# Nanobody design against a NUDIX domain-containing protein

The target was a NUDIX domain-containing protein from the Terrabacteria group.

Target sequence: MKKDYRKVYTNMCMVYNENGEILVELRLKGDWPGLTFPGGHIEDGEDPLNAVKREVKEETGLTISDVEFVDEFVWCNDEKNEYDIALLYRTKNYHGKLESSPEGPVFFVKVSEVNQHPFSTDFDKVLELMLSKPSKLHF

Starting nanobody, numbered sequentially along the chain: EVQLVESGGGLVQPGGSLTLSCAASGFTFSLRDMAWYRQAPGKKRELVAFITRRGDTNYMDSVKGRFTISRDNAKNSVYLQMNSLRAEDTAVYYCAAILEEPRTLSWGQGTLVTVSS

This is the structural model for those sequences.
Amino acid sequence: MKKDYRKVYTNMCMVYNENGEILVELRLKGDWPGLTFPGGHIEDGEDPLNAVKREVKEETGLTISDVEFVDEFVWCNDEKNEYDIALLYRTKNYHGKLESSPEGPVFFVKVSEVNQHPFSTDFDKVLELMLSKPSKLHF
Amino acid sequence: EVQLVESGGGLVQPGGSLTLSCAASGFTFSLRDMAWYRQAPGKKRELVAFITRRGDTNYMDSVKGRFTISRDNAKNSVYLQMNSLRAEDTAVYYCAAILEEPRTLSWGQGTLVTVSS
């Protein structure tokens, strides 16, 4: 048991469309380079829903709405004595013009074609969660 | 029709240099972000360098300081200057463009770079 590990809260958002395409970012740098969802750290005192909207706008240029919480995904980082707790969101409601940041390209990819790109750590597991919780989609 | 044609690959000794070129056609080059990917035998394709339409650049950590991406909008071309080459840089190098409507990534057929004694 990892006593006294601090919790770092982050978010990730799967923006998707009716054609089975998901918006992804292919990161060049950091601890986890590769294909990932837009997202980042939640700031102190920031509402989690506002945080994910801010991060998606900053990284992709898109304004999103009707954002659905999906689940949490937790990484244990023994090197930093941290739990990284990602709050996972998804939405099909977006507006605006996509623009990549200098950190890497941002683009839509068919879910069936994600394997053409290198994954960030556990991207496949995060994607499975984003896709396998249809109870929110039924409502 | 979008075409991305890479050239400049070849055999080079460790410590050597190569310049890769990519000629682009079939889209408005000056409005698109461009990238170089590579794929070593038995490995997944990885992003090497990225240049935005406005000229901002970024690199994977293992090539930073050795590789330089650049673009020439008048020639519809993107380049990768590779210096201080290492055996681990051996791969097929792909030029890539971020297209619009839909915003997707497209790449060419690739050019082989072999770094060997």

All structures and changes in binding were computed, not measured.

## Round 1: Thr104Ile

Binder Thr104, in CDR3, rested against target Phe108. Replacing it with isoleucine raised the predicted affinity, and this design became the parent. Ile104 only grazed target Phe107 and Phe108, so the contacts did not explain the gain.

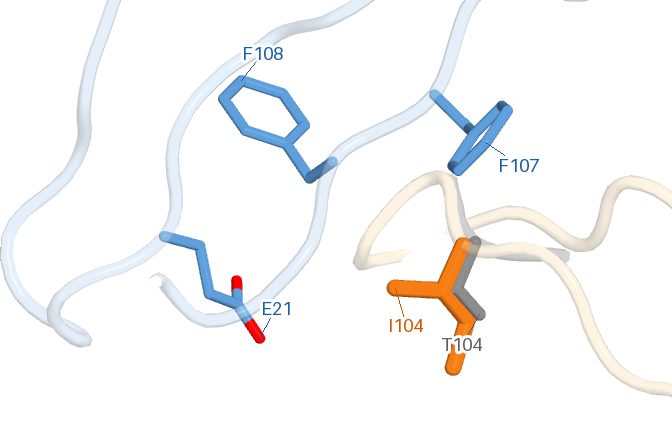
Thr104Ile beside target Glu21, Phe107 and Phe108, with the old side chain gray, the new one orange and target residues blue. These views use one predicted model apiece and draw its polar contacts as dashes; only those that persist from model to model count as bonds in the text.

## Round 2: Phe50Leu + Asn58Asp + Ile98Val

In CDR2, Phe50 lay against target Ser100, Gly104 and Pro105, while binder Asn58 touched target Leu28 and hydrogen-bonded to the Pro102 backbone. CDR3's Ile98 met target Pro105. The predicted effect on binding was strongly unfavorable, and the parent stayed. No reliable pose emerged. Shrinking the hydrophobic side chains around target Pro105 may have undermined the interface, but no edit was isolated.

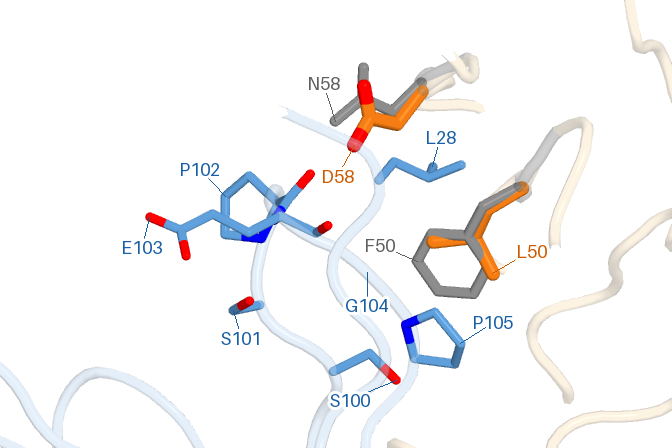
Phe50Leu + Asn58Asp overlaid on the parent's pose, near target Leu28, Ser100, Pro102 and Pro105.

## Round 3: Arg103Gly + Ile104Ser

CDR3's Arg103 touched target Leu98 and Phe107 and hydrogen-bonded to Ser100 and the Leu98, Val106 and Phe108 backbones. Binder Ile104 brushed target Phe107 and Phe108. Predicted binding was on par with that of the parent, which was kept. Gly103 preserved the backbone-to-backbone bond with target Phe108, and Ser104 made similarly light contact. Binder Glu100 gained a salt bridge to target Lys97 and binder Lys44 met target Asn115, perhaps offsetting the lost arginine.

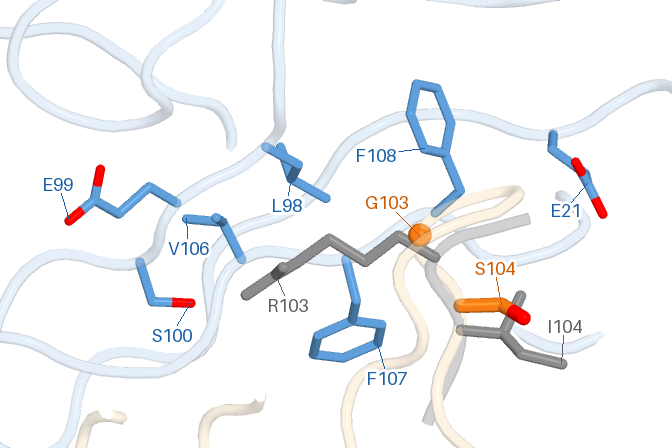
Arg103Gly + Ile104Ser beside target Leu98, Ser100, Val106, Phe107 and Phe108.

## Round 4: Asn58Asp + Arg103Gly + Ile104Thr

The same CDR3 positions changed along with binder Asn58, which contacted target Leu28 and Pro102. The result was predicted to be a looser binder and was dropped. Gly103 and Thr104 both engaged target Phe108. Asp58 gained a salt bridge to target Lys29 but lost the bond to the Pro102 backbone, possibly a poor trade, since aspartate lacks asparagine's hydrogen-bond donor.

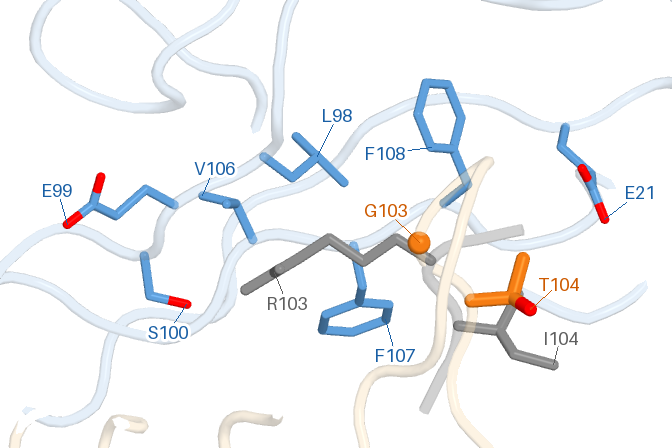
Arg103Gly + Ile104Thr near target Leu98, Ser100, Phe107 and Phe108.

## Round 5: Asp33Gln + Arg103Trp

CDR1's Asp33 hydrogen-bonded to target Ser100, as did binder Arg103. These edits made for a worse predicted binder, and the parent stood. Gln33 kept its bond. Trp103 lay against target Tyr94, Lys97, Leu98 and Phe108 without arginine's side-chain hydrogen bonds. Glycine had also lacked those, so tryptophan's bulk or the glutamine seemed a likelier cause.

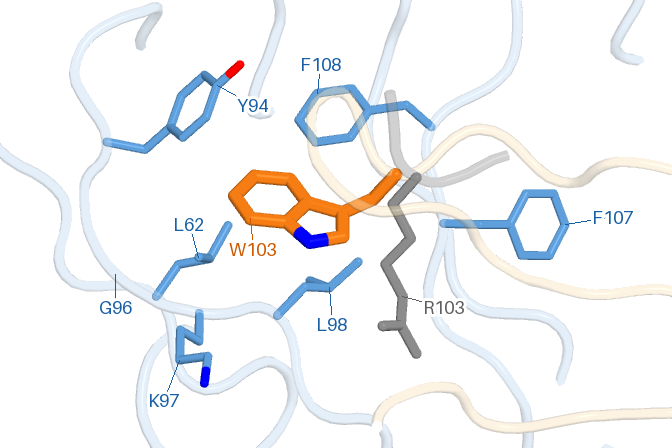
Arg103Trp among target Tyr94, Lys97, Leu98 and Phe108.

## Round 6: Arg53Tyr + Glu100Phe

CDR2's Arg53 formed a salt bridge with target Glu99, and CDR3's Glu100 skimmed target Leu98. Predicted affinity was sharply lowered, and neither edit was kept. The variant could not be placed reliably on the target. Losing the charge pair may have contributed, as may the added aromatic bulk.

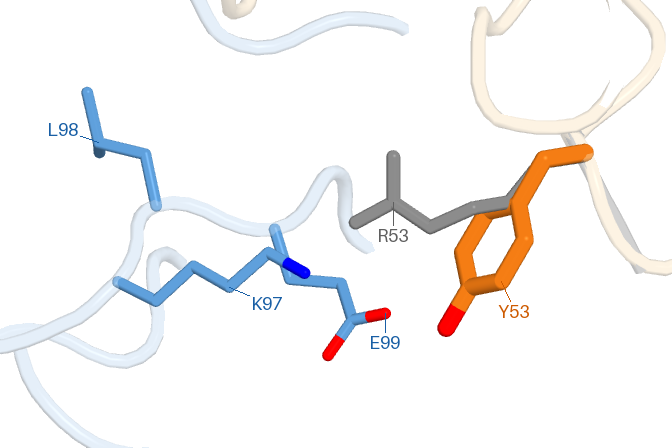
Arg53Tyr overlaid on the parent's pose, beside target Lys97, Leu98 and Glu99.

## Round 7: Met34Leu + Arg103Gly + Ile104Thr

CDR1's Met34 had no lasting target contact, while binder Arg103 and Ile104 lay along target Phe107 and Phe108. The computed effect on binding was favorable, making this the parent and undoing round 1.

Leu34 stayed off the target, Gly103 kept the backbone bond to target Phe108, and Thr104 rested against that residue. Binder Asp33 gained a bond to the target's Ser100 backbone. Binder Arg53 gained one to the target's Leu98 backbone but lost its salt bridge. This design differed from round 4's only in having Leu34 and Asn58, suggesting that leucine helped indirectly, Asp58 hurt, or both.

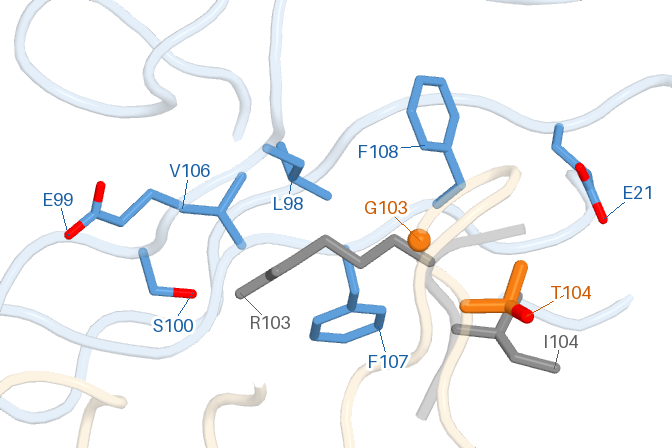
Arg103Gly + Ile104Thr with target Leu98, Glu99, Ser100 and Phe108.

## Round 8: Phe29Tyr + Thr52Asn

CDR1's Phe29 made no stable contact, and CDR2's Thr52 lightly touched target Ser100, Ser101 and Pro102. Modelled binding was better than the parent's, and both edits were carried forward. Tyr29 remained out of contact, while Asn52 hydrogen-bonded to the target's Ser100 backbone. Binder Arg32 now engaged target Leu98, Ser100 and Val106, although binder Asp33, Arg53 and Ile98 gave up contacts. The rearranged hydrogen bonds plausibly suited this loop better.

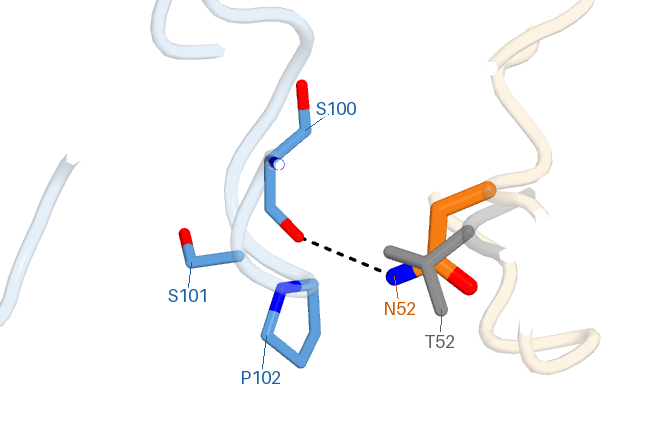
Thr52Asn beside target Ser100, Ser101 and Pro102.

## Round 9: Asp56Trp + Thr57Leu + Tyr59Asp

In CDR2, Asp56 touched target Pro102, Thr57 had no steady partner, and Tyr59's backbone bonded to target Lys29. The variant was expected to bind more loosely and was set aside. Trp56 spread over target Ser101 and Pro102, while the other edited positions behaved as before. Binder Phe50 traded target Ser100 and Pro102 for Leu28, and binder Tyr37 lost its bond to target His117, suggesting that the nanobody had shifted.

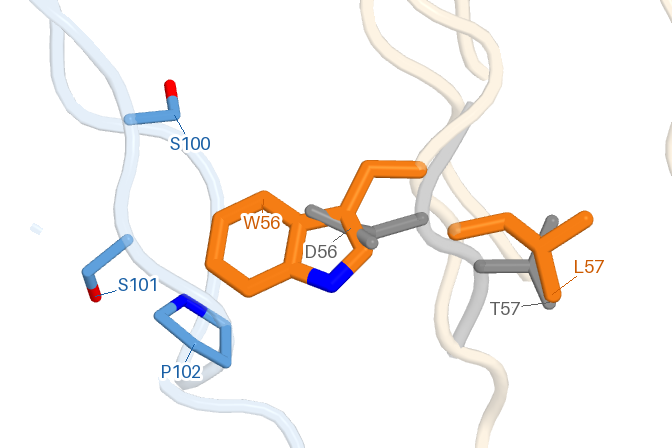
Asp56Trp + Thr57Leu near target Ser100, Ser101 and Pro102.

## Round 10: Asp33Tyr + Arg54Gln + Gly103Glu

Binder Asp33 bonded to target Ser100, CDR2's Arg54 paired with target Glu99, and binder Gly103 held the target's Phe108 backbone. The edits made for a far worse predicted binder and were discarded. Tyr33 gained contacts along the target loop and Glu103 reached target Leu98, but Gln54 lost the salt bridge. Binder Arg32 and Phe50 also let go of target Ser100. Lost charge and crowding were both plausible causes.

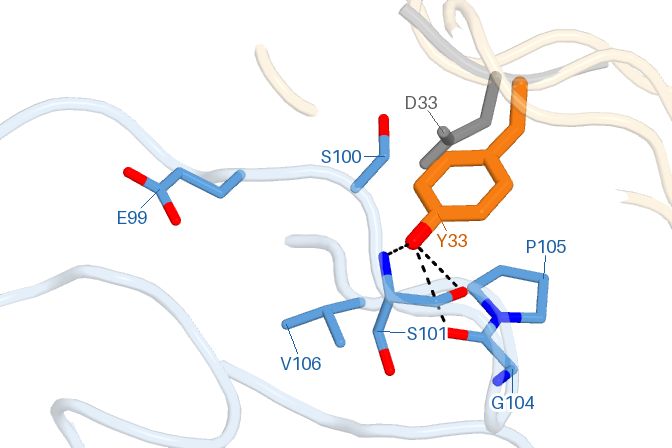
Asp33Tyr beside target Ser100, Ser101, Gly104 and Pro105.

## Round 11: Phe50Gly

Binder Phe50 covered target Ser100, Pro102, Gly104 and Pro105. With glycine there, predicted affinity fell steeply, and the parent remained. Gly50 held no stable contact, binder Asn52 lost its hydrogen bond, and binder Arg53 and Arg54 lost their salt bridges to target Glu99. The ring probably seated the target loop where its polar neighbors could reach it.

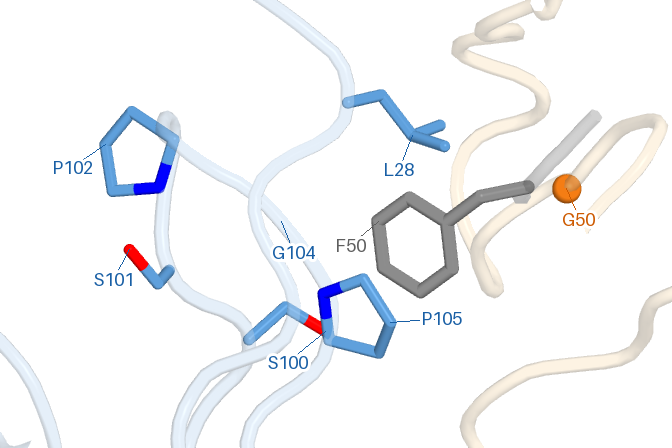
Phe50Gly facing target Ser100, Pro102, Gly104 and Pro105.

## Round 12: Arg32Ser + Arg53Val + Ile98Leu

CDR1's Arg32 engaged target Leu98, Ser100 and Val106, binder Arg53 paired with target Glu99, and binder Ile98 touched target Phe107. The modelled effect was strongly unfavorable, so nothing was kept. Ser32 and Val53 fell out of contact, although the new leucine met target Pro105 and Phe107. The short replacements probably could not supply arginine's reach or charge.

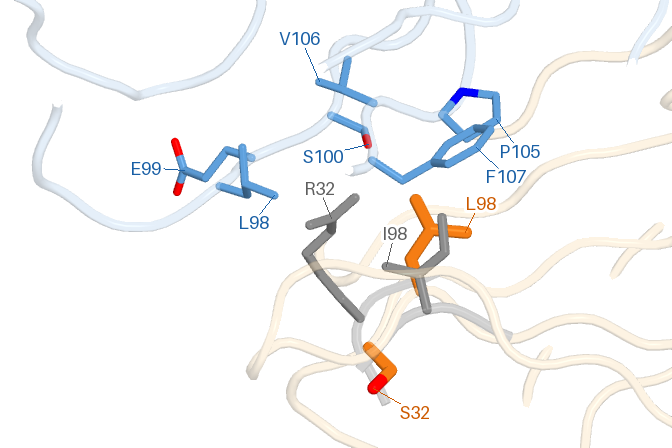
Arg32Ser + Ile98Leu near target Leu98, Ser100, Pro105, Val106 and Phe107.

## Round 13: Asp56Tyr

Binder Asp56 sat against target Pro102. Predicted binding with tyrosine was worse than that of the parent, which stayed. Tyr56 still touched the proline, but binder Phe50 and Tyr37 lost the same contacts as in round 9. An aromatic side chain here appeared sufficient to disturb the fit.

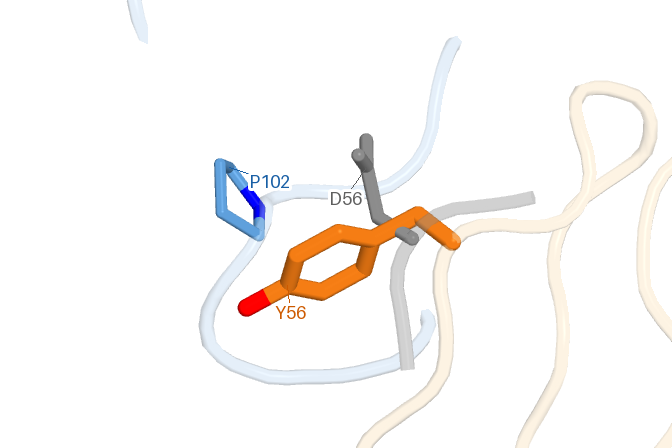
Asp56Tyr beside target Pro102.

## Round 14: Pro102Ser + Gly103Asp + Thr104Arg

These CDR3 residues all met target Phe108: Pro102 faintly, Gly103 through its backbone and Thr104 by packing. The variant was predicted to be a tighter binder and became the parent. Ser102 made no lasting contact, while Asp103 kept the backbone bond and touched target Leu98. Arg104 formed salt bridges with target Glu21 and Glu113 and bonded to the Phe108 backbone. Reaching these acids likely outweighed repulsion from nearby target Lys110, though the edits were not tested separately.

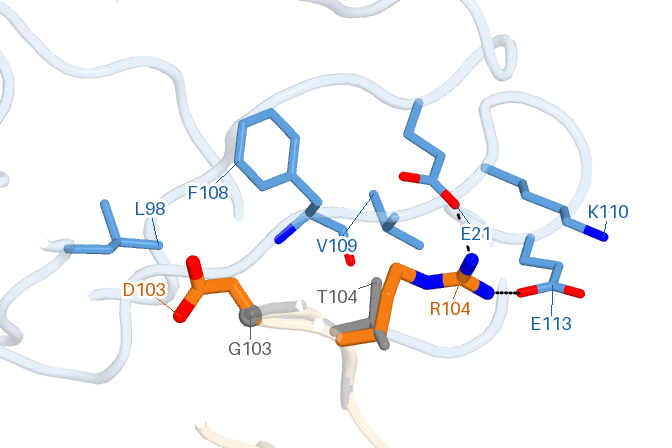
Gly103Asp + Thr104Arg among target Glu21, Leu98, Phe108, Lys110 and Glu113.

## Round 15: Arg104Lys

Binder Arg104 bridged target Glu21 and Glu113. Lysine made for an essentially unchanged binder in the prediction, and arginine was retained. Lys104 kept the salt bridge to target Glu21 and the packing against Phe108, but lost the Glu113 bridge and the backbone bond, suggesting that those were dispensable.

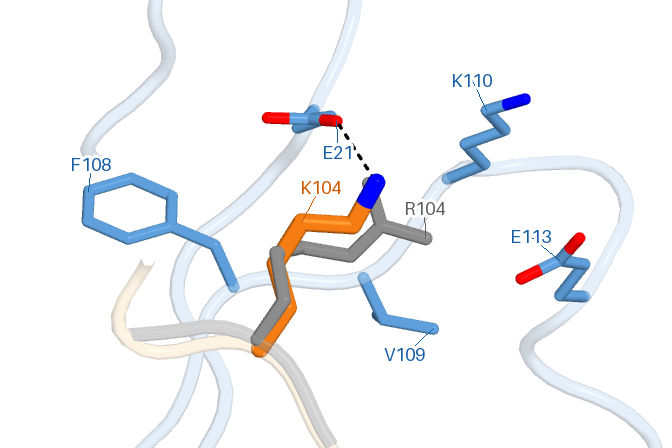
Arg104Lys among target Glu21, Phe108, Lys110 and Glu113.

## Round 16: Arg32Tyr + Asp56Asn + Asn58Tyr

Binder Arg32 hydrogen-bonded to target Ser100 and Val106, while binder Asp56 and Asn58 both contacted target Pro102. Computed affinity was lowered, and the parent was kept. Tyr32 lay against target Lys97 and Leu98, Asn56 lost contact, and Tyr58 touched target Pro102 without bonding to it. Exchanging hydrogen bonds for aromatic packing may have been the cost.

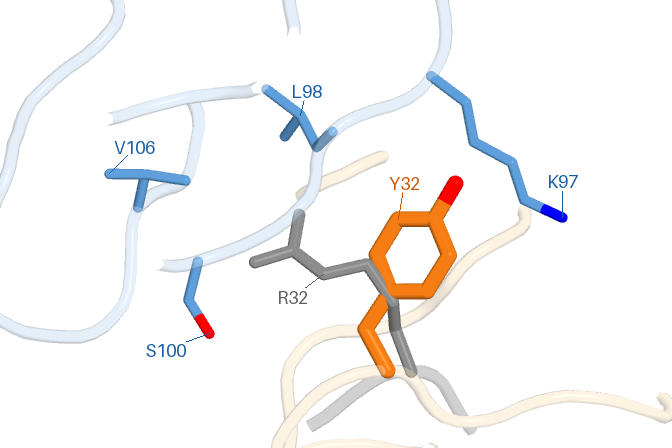
Arg32Tyr near target Lys97, Leu98, Ser100 and Val106.

## Phe29Tyr + Met34Leu + Thr52Asn + Pro102Ser + Arg103Asp + Thr104Arg

The best design came from round 14 and carried these net edits. It was predicted to bind far better than the start, with a confidently modelled interface.

Final sequence: EVQLVESGGGLVQPGGSLTLSCAASGFTYSLRDLAWYRQAPGKKRELVAFINRRGDTNYMDSVKGRFTISRDNAKNSVYLQMNSLRAEDTAVYYCAAILEESDRLSWGQGTLVTVSS

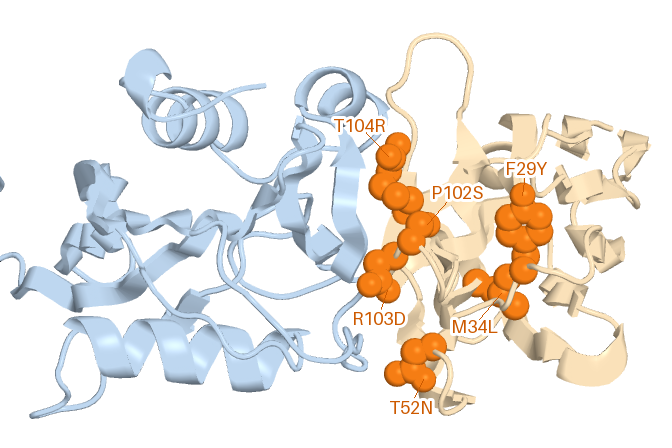
The final complex, with the target pale blue, the binder pale orange and side chains that differ from the start as orange spheres.

## What the predictions favored

The predictions favored a binder that held the target's Leu98 to Pro105 loop with an aromatic ring surrounded by polar side chains. Binder Phe50 had the clearest support from a lone edit. Around it, the best design used Arg53 and Arg54 against target Glu99, and binder Arg32, Asp33, Asn52 and Asn58 for hydrogen bonds. Framework Tyr37, Leu47 and Trp107 added packing but were never varied.

In CDR3, position 103 bonded to target Phe108 through its backbone in every posed variant, and glycine and aspartate both appeared in improved designs. At binder position 104, arginine and lysine served about equally beside target Glu21.

The predictions disfavored removing the binder's Phe50 ring or placing an aromatic at position 56. Designs that replaced binder Arg32, Asp33, Arg53, Arg54 or Asn58 also fared worse, though always with other edits present.